Biochemist: The target is RNA polymerase sigma factor SigI from Thermoactinomycetaceae.

Target sequence: MFQGTDLERRVLQVQGTDSPEQRDELLRELEPDVRRIASRICRRVITRQDDEYIVAYKGMDEAIKSFSPHHKASFLSFAYKVIQRRLVDYFRQEAKYQRVVPFSGPGVREEESYHPEIVAQSFERHKKEEIMQMRRSEIEIFKEALERHGITLTELVKKSPKHRDTRENLFQVAKTLVSDEQLLRQFYRQRKSDKNMAEKLGLHRRTLSRHRTYLIALTILVVEDLTLMRSYVGL

Starting minibinder: SRNRGRDRPLTEEEQREFEKLVEEVKQAARVMLSLFAGGTSLEKLKQFFLRLLAVYDLGDSQIDIIMDAVEEQYNEFMEEAAN

Structural biologist: All structures and binding effects here are computed predictions, not measurements.

Biochemist: In the first round, is binding tighter or looser after E24→L?

Structural biologist: Much tighter, by prediction, so this becomes the running best. On the binder's second helix, E24 sits near the target's E140, another negative charge. Leucine instead rests against target I139 and E140, and the binder shifts. The gain probably comes from trading repulsion for nonpolar contact.

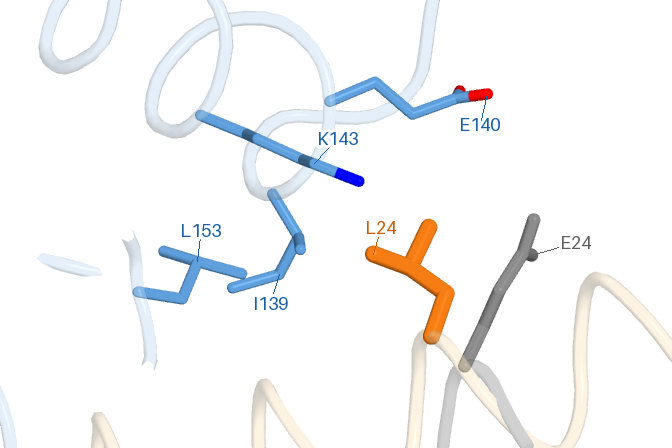
E24→L, with the old side chain gray, the new one orange, and target I139, E140, K143 and L153 blue. In every panel, a dashed line is a polar contact in that particular model; the text follows the consensus of the predictions, so the two can differ.

Biochemist: Is binding preserved, improved or reduced following L52→R?

Structural biologist: Sharply reduced in the prediction, so leucine stays. From the binder's third helix, it touches target E138 and I139. The arginine variant cannot be placed reliably, so I can only infer that a long, charged side chain fits poorly beside I139.

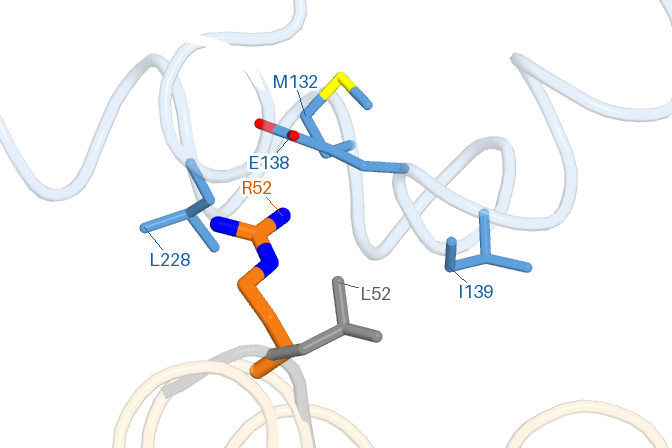
L52→R laid onto the earlier pose, beside target M132, E138, I139 and L228.

Biochemist: Does L24→F + F48→K cost us any binding?

Structural biologist: Yes, a large loss is predicted, and neither swap is kept. Binder position 24 still touches target I139 and E140. On the third helix, F48 lies against target L228, M229 and Y232; lysine retains only Y232 and hydrogen-bonds to target S231 in a shifted pose. Uncovering that hydrophobic patch may be the cost, though the swaps aren't separated.

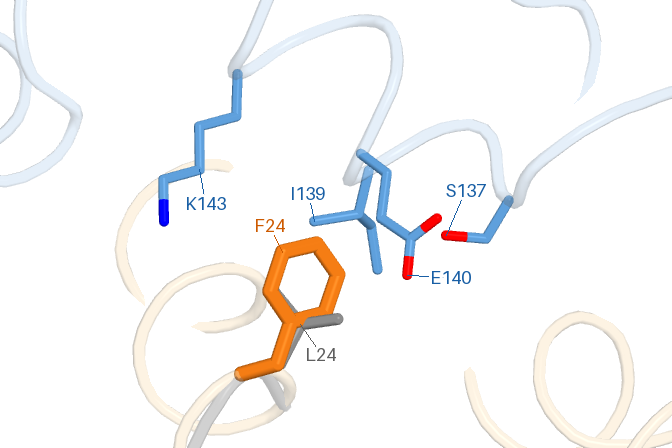
L24→F, overlaid in the new pose, with target S137, I139, E140 and K143.

Biochemist: Is N3→M + V31→I + A37→W predicted to improve on the running best?

Structural biologist: No, it's a big step backward. Binder position 3 makes no lasting contact either way. On the second helix, I31 keeps target L153 and trades V157 for F142 and L156. In the following loop, W37 keeps target E168 and F171 and adds R167, but loses alanine's backbone hydrogen bond to R164. Either larger side chain might crowd its site.

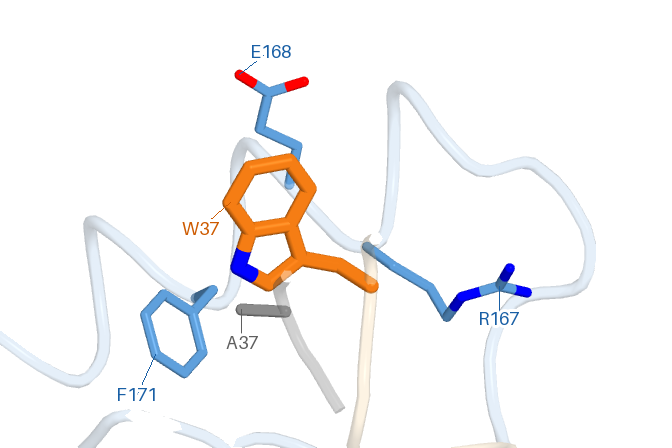
A37→W, overlaid in the new pose, with target R167, E168 and F171.

Biochemist: Would K20→D + L24→E + T40→M disrupt binding?

Structural biologist: Yes, severely, as modelled. Binder position 20 has no steady partner before or after. E24 forms a salt bridge with target K143 but gives up leucine's packing on I139 and E140. In the binder's loop, M40 touches target Y232 without threonine's hydrogen bond. Given the first round, losing leucine is the likeliest cause.

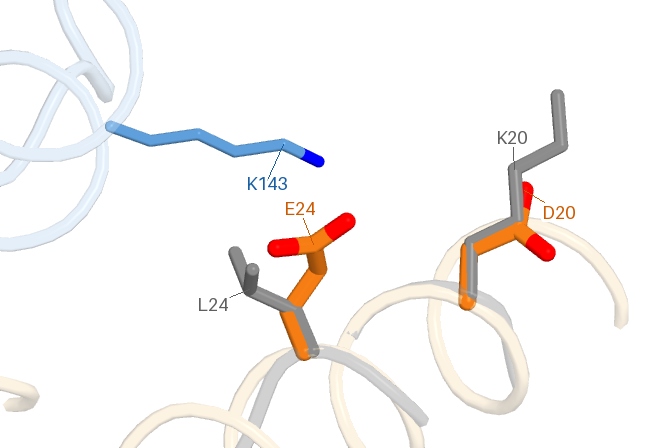
L24→E + K20→D, overlaid in the new pose, with target K143.

Biochemist: Is M32→A + R51→A worth pursuing?

Structural biologist: Not for predicted binding, which is about unchanged, so the running best stands. On the second helix, A32 keeps target Y232 but loses M229. On the third, A51 rests on target L228, which arginine only grazes. The pose shifts, and neither long side chain appears essential here.

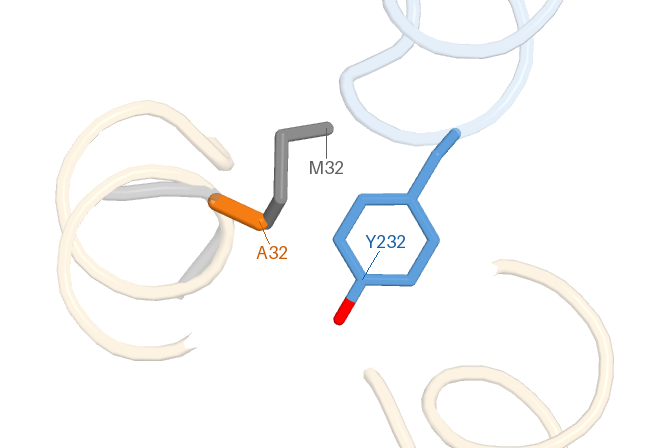
M32→A, overlaid in the new pose, with target Y232.

Biochemist: Tighter or looser after M32→Y + S34→A + L35→F?

Structural biologist: Much looser, the prediction says. Along the binder's second helix, Y32 keeps methionine's partners, and A34 settles on target V157, which serine only brushes. F35 keeps target L156 and Y214 and adds F142 and V233, while its backbone hydrogen bond moves from Y214 to R167. The binder shifts, separating its A37 from target F171 and its F48 from target L228. Extra bulk may gain local contacts at the expense of the overall fit.

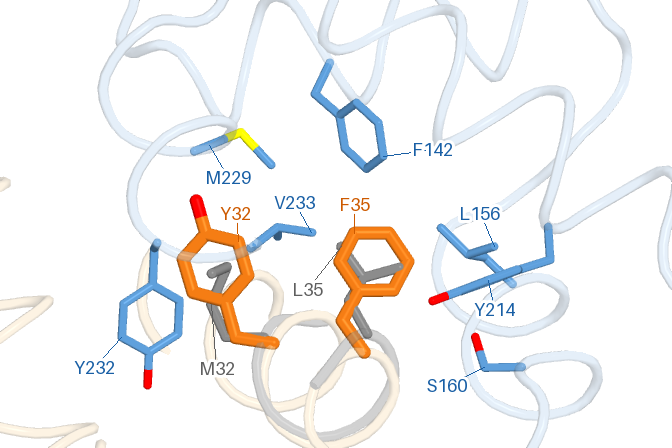
L35→F + M32→Y, overlaid in the new pose, with target F142, L156, Y214, M229 and Y232.

Biochemist: Does M32→E + L35→I preserve, improve or reduce binding?

Structural biologist: It greatly reduces predicted binding. Binder E32 keeps target Y232 but loses M229, while I35 retains leucine's partners. The binder moves, and its loop loses F36's hydrogen bond to target R167 and A37's contact with target F171. Since alanine also loses M229 without evident harm, I suspect the new charge or isoleucine's branching near the backbone.

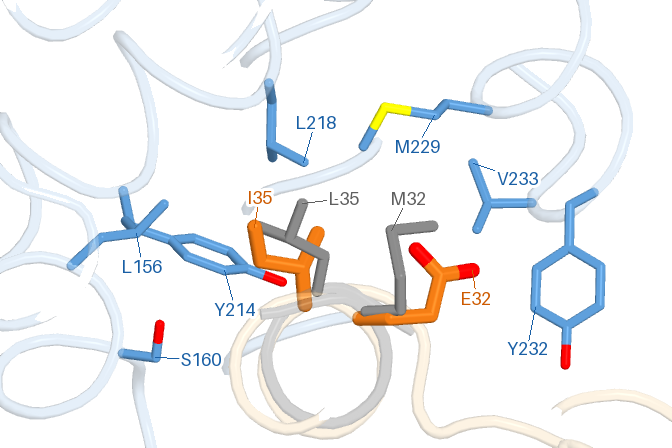
L35→I + M32→E, with target L156, Y214, M229 and Y232.

Biochemist: Does G39→W + Y56→H cost us anything?

Structural biologist: No, computed binding holds about level, and the running best stays. In the binder's loop, G39 grazes target R164, while tryptophan finds no steady partner. On the third helix, H56 keeps tyrosine's hydrogen bond to target E140 but loses S137. The shifted pose adds hydrogen bonds from the binder's backbone to target R167 and V233, which may compensate.

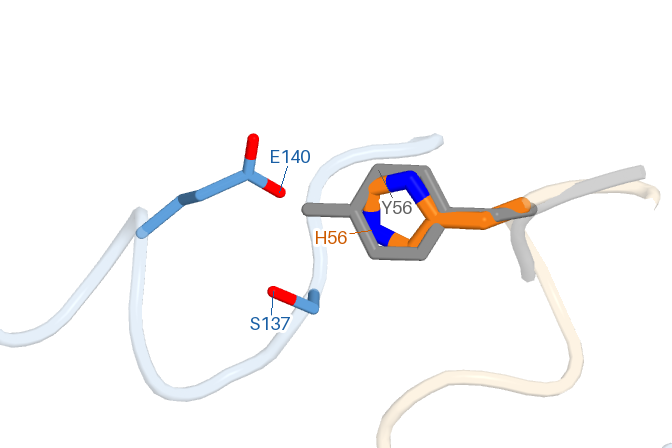
Y56→H, overlaid in the new pose, with target S137 and E140.

Biochemist: Is F48→D + R51→K + V55→I expected to beat the running best?

Structural biologist: No, it falls far behind. On the third helix, K51 sits more firmly on target L228, and I55 keeps valine's contact with target S137. D48 still touches target L228 and Y232, even hydrogen-bonding to the latter, but loses M229 as the pose shifts. Both charges at binder position 48 now accompany large losses, suggesting that this patch prefers a hydrophobic partner, though neither is tried alone.

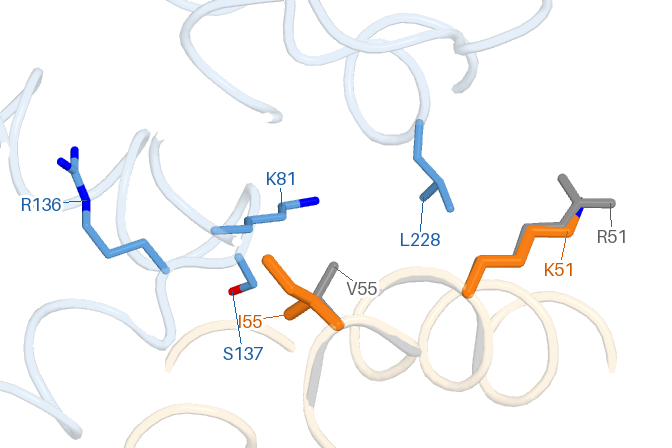
V55→I + R51→K, overlaid in the new pose, with target K81, R136, S137 and L228.

Biochemist: Would G39→P + K44→R disrupt binding?

Structural biologist: No, it enhances predicted binding, and both swaps join the running best. On the third helix, K44 only brushes target Y232; arginine lies against it and hydrogen-bonds to its backbone. P39 grazes target R164 as glycine does, but may stiffen the loop. Binder T40 loses its bond to Y232, while the backbones of binder L33 and S34 gain bonds to target R167. Either swap could be responsible.

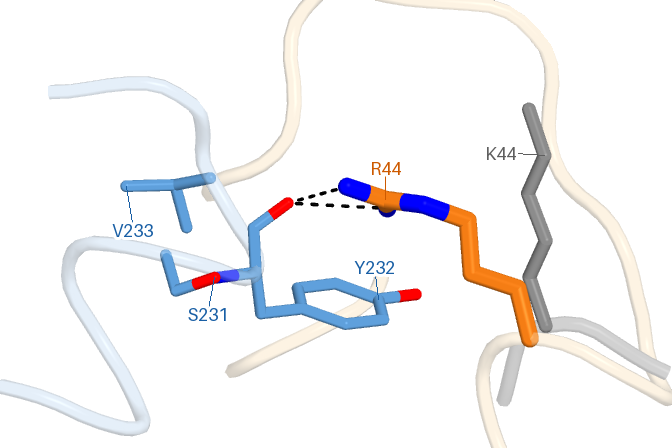
K44→R, with target S231, Y232 and V233.

Biochemist: Is L24→K + R44→V + Y56→F worth pursuing?

Structural biologist: No, it's predicted to bind far worse. Binder K24 loses target I139 and hardly reaches E140. V44 touches target Y232 without arginine's hydrogen bond. F56, lacking tyrosine's hydroxyl, loses the bonds to target S137 and E140 and merely skims M132. The pose shifts too, so the blame can't be apportioned.

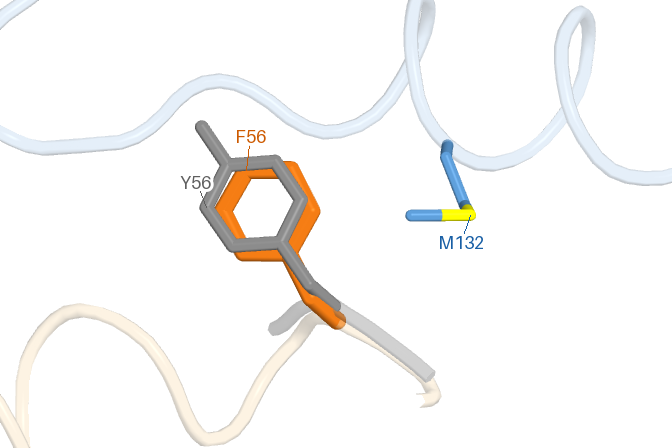
Y56→F, overlaid in the new pose, with target M132.

Biochemist: Tighter or looser after V31→I + R44→K + Y56→H?

Structural biologist: Far looser, as computed. Binder I31 reaches beyond target L153 to F142, L156 and V157. K44 keeps target Y232 but loses the backbone bond. H56 only brushes target Q84, M134 and S137, this time making neither of tyrosine's hydrogen bonds. Those lost bonds may matter, and isoleucine at 31 again accompanies a loss despite its wider reach.

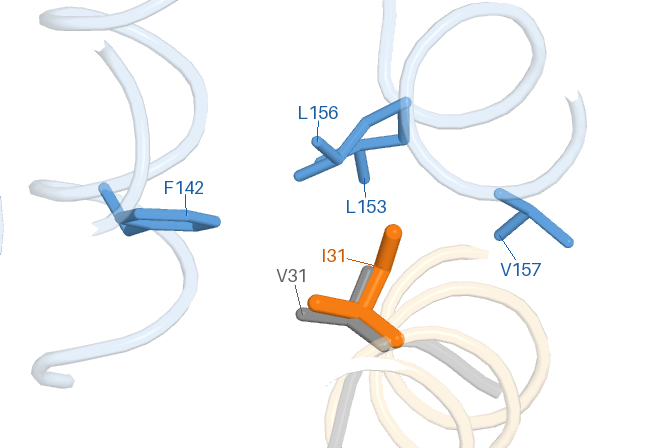
V31→I, overlaid in the new pose, with target F142, L153, L156 and V157.

Biochemist: Is binding preserved, improved or reduced following L52→V + D57→G + F77→Y?

Structural biologist: Improved in the prediction, and all three enter the running best. Binder V52 keeps target I139 and L228 while releasing S137 and E138. In the next loop, G57 grazes target Y80 and Q84, where aspartate has no steady contact. On the fourth helix, Y77 hydrogen-bonds to target R167, while phenylalanine has no lasting partner. Binder V31 and F49 also gain target F142 and I139, respectively. The added hydroxyl or closer hydrophobic packing could explain it, but no swap is isolated.

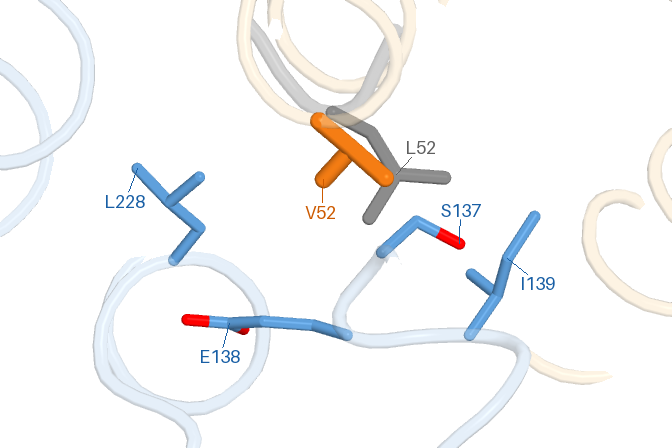
L52→V, with target S137, E138, I139 and L228.

Biochemist: Does S34→Y + L58→D + G59→Q cost us any binding?

Structural biologist: Yes, predicted binding falls, so none is kept. Binder Y34 retains the backbone bond to target R167, adds one to Y214, and lies against V157, S160 and K162. In the binder's loop, D58 loses leucine's backbone bond to target R43 and just skims K81, while Q59 loses glycine's faint contacts with target R40 and R43. The pose shifts, and binder L35 leaves target L156. Those losses may outweigh the ring's new contacts.

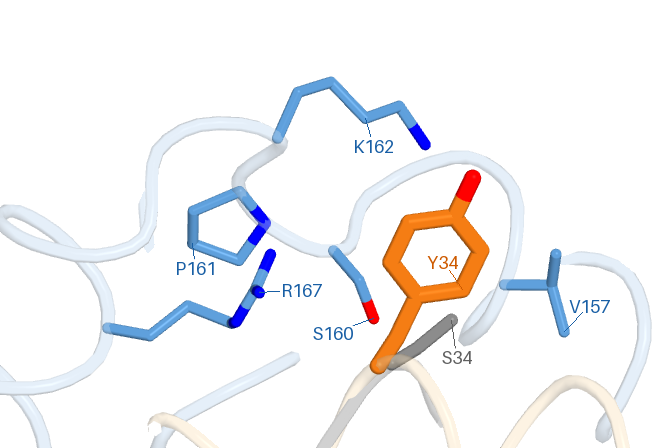
S34→Y, overlaid in the new pose, with target V157, S160, P161, K162 and R167.

Biochemist: Which design ranks best overall?

Structural biologist: The one carrying E24→L + G39→P + K44→R + L52→V + D57→G + F77→Y. It is predicted to bind far better than the start, with a confidently modelled interface.

Its sequence: SRNRGRDRPLTEEEQREFEKLVELVKQAARVMLSLFAGPTSLERLKQFFLRVLAVYGLGDSQIDIIMDAVEEQYNEYMEEAAN

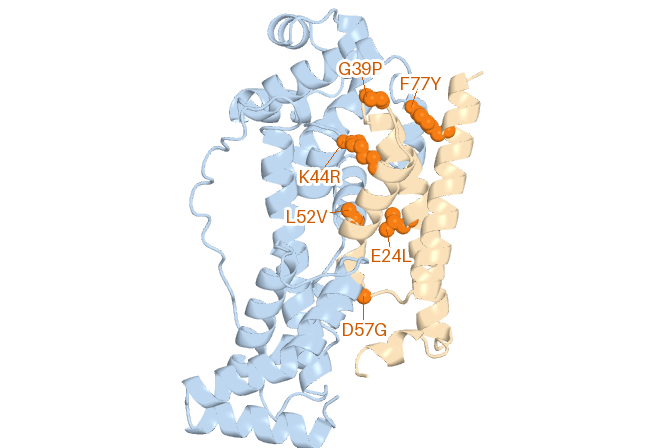
The final complex, with the target pale blue, the binder pale orange and side chains that differ from the start as orange spheres.

Biochemist: What does this target want from a binder?

Structural biologist: The predictions favor a hydrophobic face on the binder's second and third helices. The clearest evidence is for leucine at 24, against target I139, and against arginine at 52, where leucine or valine covers the same residue. The other preferences come from combined swaps and are less certain: phenylalanine at 48 over target L228, M229 and Y232, valine at 31 by target L153, leucine at 35 by target L156 and Y214, and a small alanine at 37 by target F171.

Around that face, they favor hydrogen bonds: arginine at 44 to the backbone of target Y232, tyrosine at 56 to target S137 and E140, and tyrosine at 77, along with the binder's backbone at 33, 34 and 36, to target R167. Binder positions 32 and 51 tolerate alanine together.

They argue against charge at binder positions 24, 48 and 52, and possibly 32, and suggest caution with extra bulk at 31, 34, 35 and 37. A side chain that touches more of the target can still belong to a design predicted to bind worse.